Student: How does a nanobody grip a surface where a helix mixes small and oily side chains with long charged ones, flanked by glycine-containing loops? Our target is a bacterial DUF4160 domain-containing protein: MPTVARDGEFRFIVHTDELPFEPPHVHVRFGGQEVRIELEGGTFMDEPPSGKYRAILEAYARHAKEIRATWARIHESIKGGEVER

The starting nanobody, numbered sequentially like the target rather than by an antibody scheme, is: QVQLVESGGGLVQAGGTLKLSCAASGSISSMAYVAWYRQAPGKQRELVASILFEDNINYADSVKGRFTISKDNAENTLYLRMNSLKPEDTAVYYCKATEISDDRGYPYWGQGTQVTVSS

The two are predicted to dock like this:
């Protein structure tokens, strides 16, 4: 599960094993807590703690292009089913 | 409280172009998130395009290369230019704007404008 980006206290992690009914998303870890942001709209899937709402979204927005690209790359290689060197 | 009013919808033949507008009663530049959503009959509302913090732009895969989201902060207006329209683009289009604080988001929704694309 690669860490895609780190921004202060926030680490952005793309999981390889997403459930098929969930939208594409990224995990945000901070202070022993974890919330998810769906990538299409950039909105929370889990309620963040009080005082962190803006801070998490601002950090996400700074890395969103890289996060979306990493998500697509990881999930494209899983979809491909063919192994290349 | 911010009010959002969509306009520019209508009936258009496949391959055609429409430009939707969303006029805001408050400052659109203070909105952290602005977006267009759409809902076809019997389907769930889906994101079409969004702008997060002025420069993070995202599109649904089904509209990439055909639709362009933009906003004009001086005019307090959000736009969606829709080119190469297809019958599957038929839906009610909704404008969304979200003001955020440290603790939560405050979303505002327009009432929608109908887009109908005939074959």
């Amino acid at each position: 599960m690669p860490t895609v980006a780190r921004d202060g206290e926030f680490r952005f992690i793309v999981h390889t094993d997403e459930l098929p009914f969930e939208p594409p998303h990224v995990h945000v870890r901070f202070g022993g807590q974890e919330v998810r942001i769906e990538l299409e709209g950039g909105t929370f899937m889990d309620e963040p703690p009080s005082g962190k709402y803006r801070a998490i979204l601002e950090a996400y927005a700074r890395h969103a292009k890289e996060i979306r690209a990493t998500w697509a790359r990881i999930h494209e290689s899983i979809k491909g089913g063919e192994v290349e060197r | 409280q911010v009010q959002l009013v969509e306009s520019g919808g209508g009936l258009v033949q496949a391959g055609g172009t429409l430009k939707l507008s969303c006029a805001a009663s408050g400052s659109i530049s203070s909105m952290a998130y602005v977006a267009w959503y759409r809902q076809a009959p019997g389907k769930q509302r889906e994101l079409v395009a969004s702008i997060l913090f002025e420069d993070n732009i995202n599109y649904a895969d089904s509209v990439k290369g055909r639709f362009t989201i933009s906003k004009d902060n001086a005019e307090n207006t959000l736009y969606l230019r829709m080119n190469s329209l297809k019958p599957e683009d038929t839906a009610v289009y909704y404008c969304k704007a979200t003001e955020i604080s440290d603790d939560r988001g405050y979303p505002y929704w327009g009432q929608g404008t109908q887009v109908t694309v005939s074959s």

Tutor: It has to cover nonpolar patches without stranding the charges and backbone groups around them. All structures and binding effects here are inferred by computation, not observed.

Student: In CDR2, the binder's N56 hydrogen-bonds to target R68 and the backbone of A61. Is N56F predicted to be an improvement or a regression?

Tutor: A regression. The ring lies against A64, K65 and R68, and binder N58 gains a hydrogen bond to R68. In this setting, that apparently does not repay the asparagine's lost bonds.

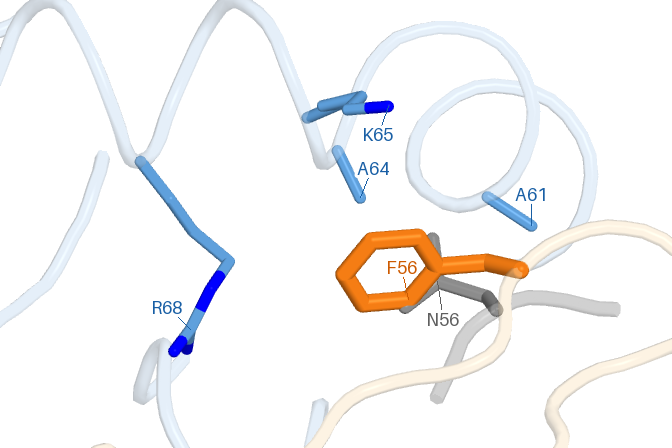
N56F near target A61, A64, K65 and R68, with the old side chain gray, the new one orange and target residues blue. Dashes in these pictures mark polar contacts in a single prediction; some don't hold up in repeat predictions, and the text doesn't count them.

Student: Binder S101, in CDR3, pairs backbone to backbone with target R54. Is modelled complex formation favoured or disfavoured by S101T?

Tutor: Neither. Threonine keeps that hydrogen bond, which does not involve the side chain. S101 stays.

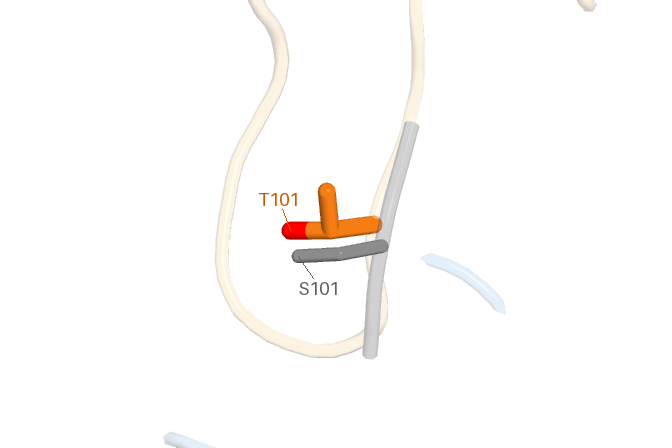
S101T, with no target residue close enough to draw.

Student: In CDR3, I100 nestles against target Y53, R54 and L57, while R104 grazes Y53. Does I100E with R104M weaken or strengthen the predicted association?

Tutor: It weakens it greatly, leaving no reliable pose. A carboxylate in a largely nonpolar spot could be costly, but the two substitutions cannot be separated.

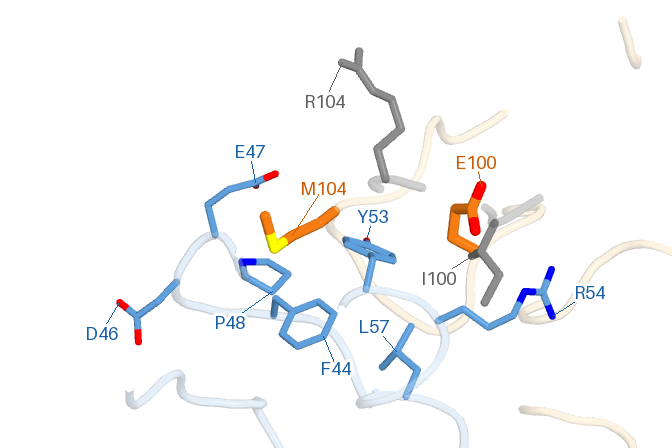
I100E and R104M laid onto the earlier design's pose, near target F44, Y53, R54 and L57.

Student: Is I100F alone, replacing that same isoleucine, expected to bind worse?

Tutor: Yes, far worse, again without a trustworthy pose. Phenylalanine is hydrophobic too, so its size or shape is the likely problem.

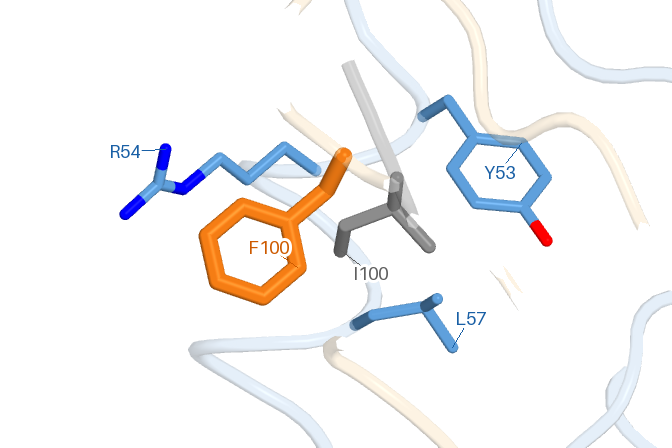
I100F beside target Y53, R54 and L57.

Student: Back to N56 and its bonds to target A61 and R68. Does N56V make a weaker binder in the model?

Tutor: No, binding is about unchanged. Valine rests on A61 and A64, perhaps offsetting the lost bonds. Elsewhere, binder Y33 loses its hydrogen bond to target G41, and binder L52 leaves A61. We keep N56.

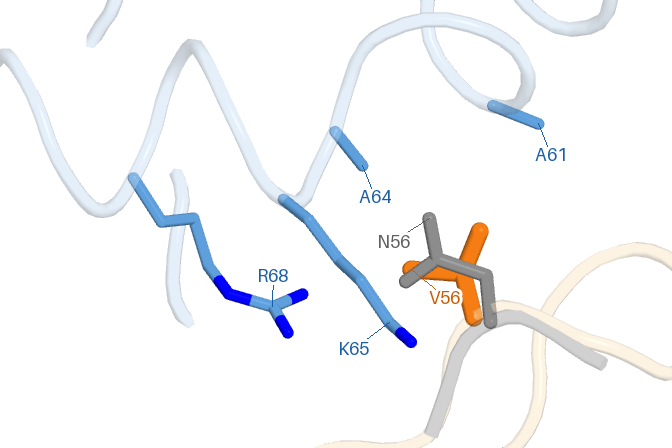
N56V near target A61, A64, K65 and R68.

Student: And is N56R, replacing the same hydrogen-bonding residue, a predicted improvement or regression?

Tutor: A large regression, with no dependable pose. Target R62, K65 and R68 are nearby, so charge repulsion is plausible.

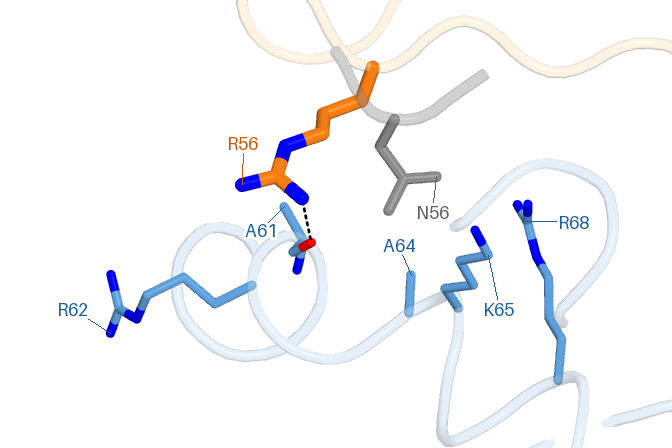
N56R near target A61, R62, K65 and R68.

Student: N58, in CDR2, bonds to the backbone of target L39 and E40 and leans on R68. G105, in CDR3, just brushes Y53. Do N58D and G105T together favour or disfavour the computed complex?

Tutor: They favour it, and this mutant becomes the running best. T105 settles against target F44, while D58 only skims R68. Framework Y37 now touches and hydrogen-bonds to E40, though Y33 loses its bond to G41. The added packing or a negative charge near R68 could help, but neither substitution is isolated.

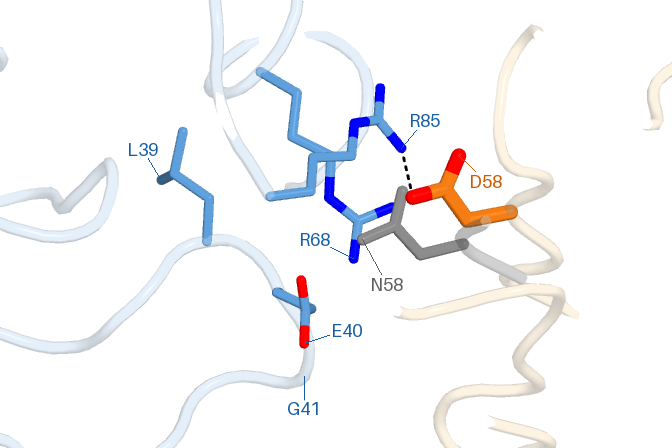
N58D near target L39, E40, G41 and R68.

Student: Binder D103 hydrogen-bonds to target S50, and T105 now sits on F44. Does D103H with T105D weaken or strengthen the modelled association?

Tutor: It weakens it. Histidine keeps the bond to S50, but D105 makes only glancing contact with T43, F44 and Y53. Losing the packing on F44 may explain this, although the histidine could contribute.

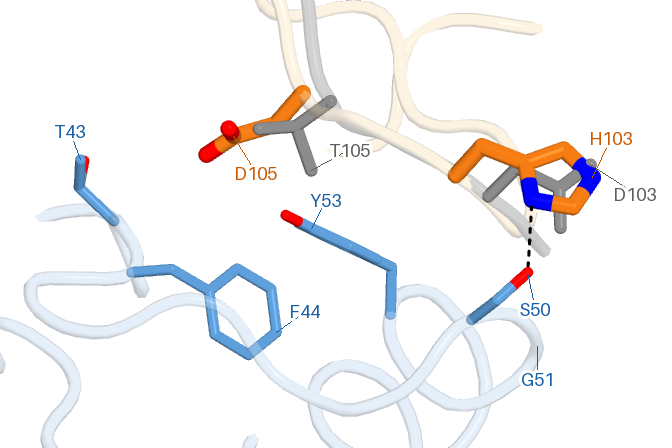
D103H and T105D near target F44, S50 and Y53.

Student: I100 still contacts target Y53, R54 and L57, with a backbone hydrogen bond to R54. Is the I100V mutant predicted to bind worse?

Tutor: No, better, and it is carried forward. Valine keeps the same contacts, so they do not explain the gain. A smaller branched side chain may simply fit more easily.

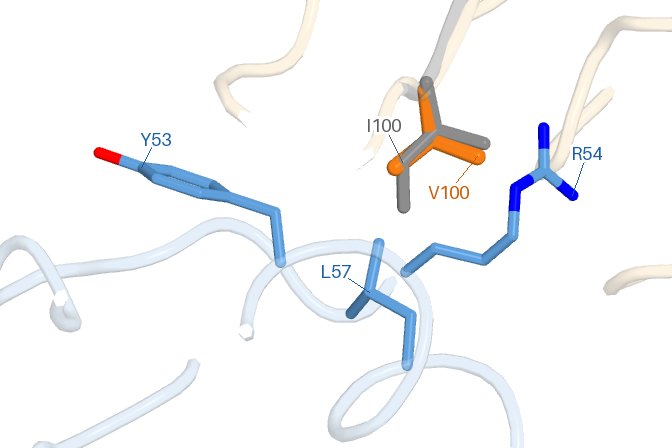
I100V beside target Y53, R54 and L57.

Student: In CDR2, D55 has no lasting target contact, and N56 still bonds to A61 and R68. Does D55L with N56F make a weaker predicted binder?

Tutor: No, a stronger one, and it is the new running best. L55 covers A61, F56 lies along A64, K65 and R68, and binder F53 reaches R54. Meanwhile Y37 stops packing on E40, and V100 on Y53.

Phenylalanine alone was a setback in the starting design, so context matters. L55 may join it in a continuous nonpolar patch, or the intervening substitutions, such as N58D, may alter its surroundings.

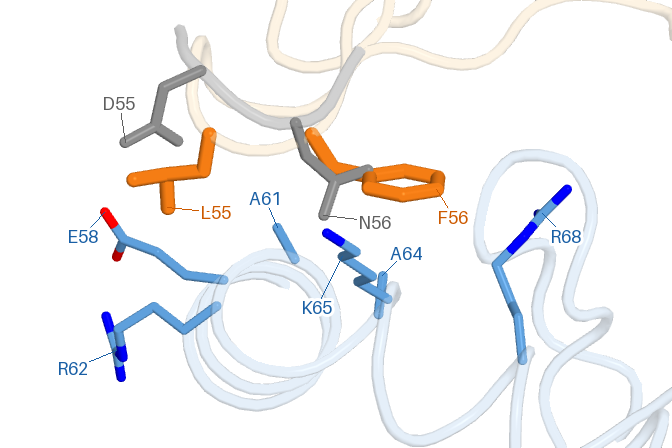
D55L and N56F near target A61, A64, K65 and R68.

Student: Y33, in CDR1, lies over target G41, and V100 touches R54 and L57. Is Y33N with V100W a computed improvement or regression?

Tutor: A large regression. N33 finds no stable contact, W100 retains only L57, and S101 loses its backbone bond to R54. Tryptophan may crowd CDR3 out of place, consistent with I100F, but uncovering G41 may also cost.

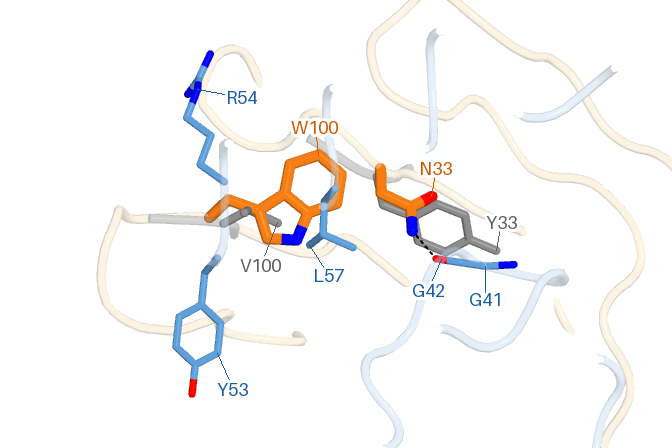
Y33N and V100W near target G41, Y53, R54 and L57.

Student: With Y33 on target G41 and L55 on A61, is predicted complex formation favoured or disfavoured by Y33T plus L55F?

Tutor: Strongly disfavoured. F55 spreads across E58, A61 and R62, but T33 has no persistent contact and L52 slips off A61. Both mutants lacking Y33 fare badly, suggesting that its ring matters, though each carries another substitution.

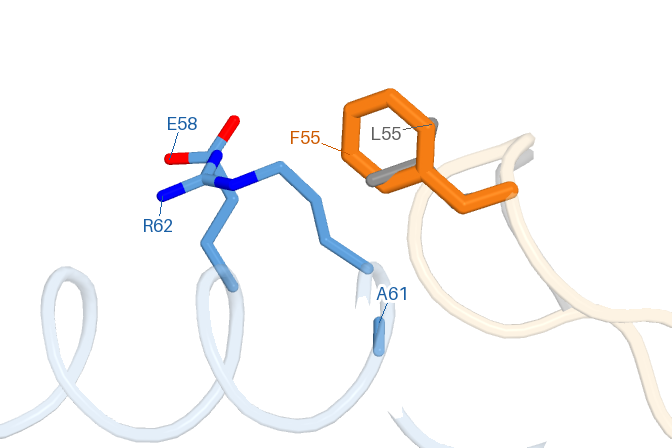
L55F beside target E58, A61 and R62.

Student: Binder F56 rests on target A64, K65 and R68. Does F56V weaken or strengthen the expected association?

Tutor: It weakens it. Valine touches A61 and A64 but misses K65 and R68. In this background, the ring probably earns its place by covering their hydrocarbon stems.

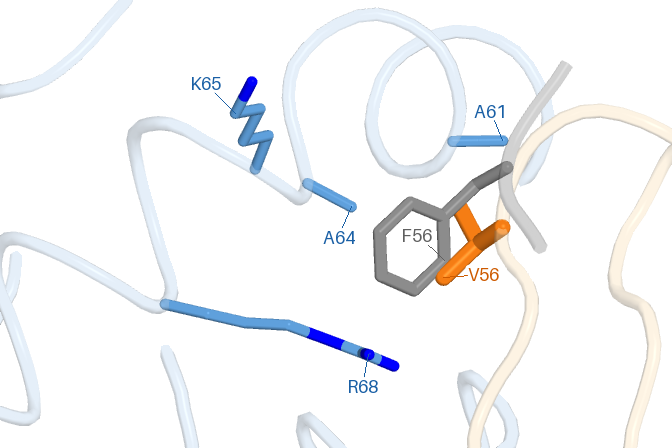
F56V near target A61, A64, K65 and R68.

Student: F53, in CDR2, contacts target R54, L57, E58 and A61, and F56 is back on A64, K65 and R68. Is F53Y with F56W predicted to bind worse?

Tutor: Yes, far worse. Y53 of the binder loses R54, while W56 keeps the same partners. V100 even regains target Y53, and binder D102 forms a salt bridge with R54. The contacts hardly explain so large a drop; either enlarged ring might fit poorly.

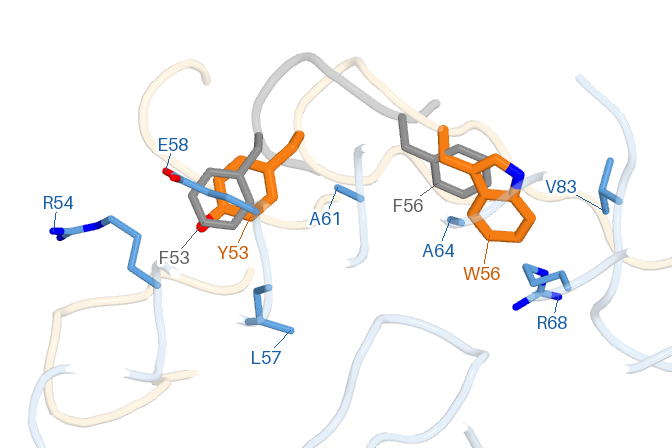
F53Y and F56W near target R54, L57, E58, A61, A64 and R68.

Student: D102, in CDR3, touches target G51 and makes backbone-to-backbone bonds with G51, K52 and Y53. Does D102G make a weaker binder in the model?

Tutor: Yes, weaker. Only the bond to G51 survives, S101 loses its bond to R54, and V100 shifts from L57 to Y53. Glycine probably loosens the loop, showing how backbone contacts can depend on a side chain.

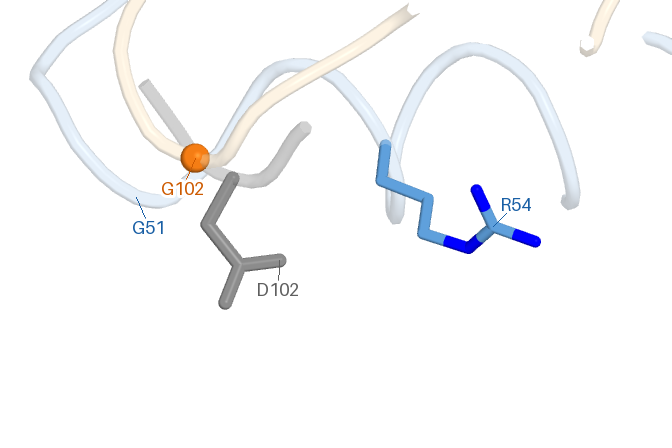
D102G near target G51 and R54.

Student: Is F56E, replacing the ring on target A64, K65 and R68, a predicted improvement or regression?

Tutor: A regression. Glutamate contacts the same residues and forms a salt bridge with R68, which D58 now also packs against. An exposed ion pair, competing with water, may be worth less than the ring's nonpolar cover.

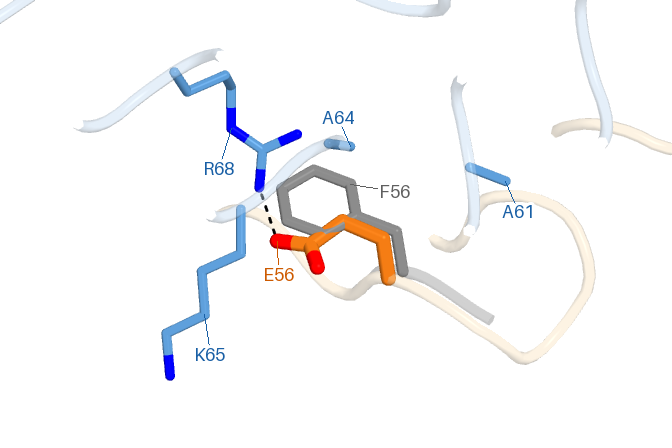
F56E near target A61, A64, K65 and R68.

Student: So which design is best overall?

Tutor: The one carrying D55L, N56F, N58D, I100V and G105T. It is predicted to bind far better than the start, with a confidently modelled interface: QVQLVESGGGLVQAGGTLKLSCAASGSISSMAYVAWYRQAPGKQRELVASILFELFIDYADSVKGRFTISKDNAENTLYLRMNSLKPEDTAVYYCKATEVSDDRTYPYWGQGTQVTVSS

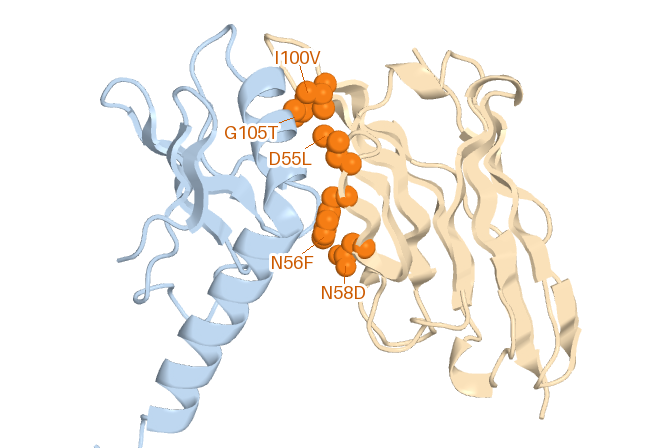
The final complex, with the target pale blue, the binder pale orange and the side chains that differ from the start as orange spheres.

Student: What does this target want from a binder?

Tutor: The predictions favour nonpolar cover along its helix, from binder L52, F53, L55 and F56, with the last two adopted together. Beside them, D58 forms a salt bridge with target R68 in the final model. Binder Y33 covers target G41, and framework L47 rests on E40.

In CDR3, they favour a small branched side chain at 100 against target R54 and L57, and threonine at 105 on F44. Serine or threonine serves at 101, while D102 and D103 hold the target loop around S50 and G51.

They disfavour an aromatic at 100, glycine at 102, and arginine at 56, where valine and glutamate also fall short of the final phenylalanine. With less certainty, since these came in pairs, avoid shrinking Y33, putting acids at 100 or 105, or enlarging the CDR2 rings.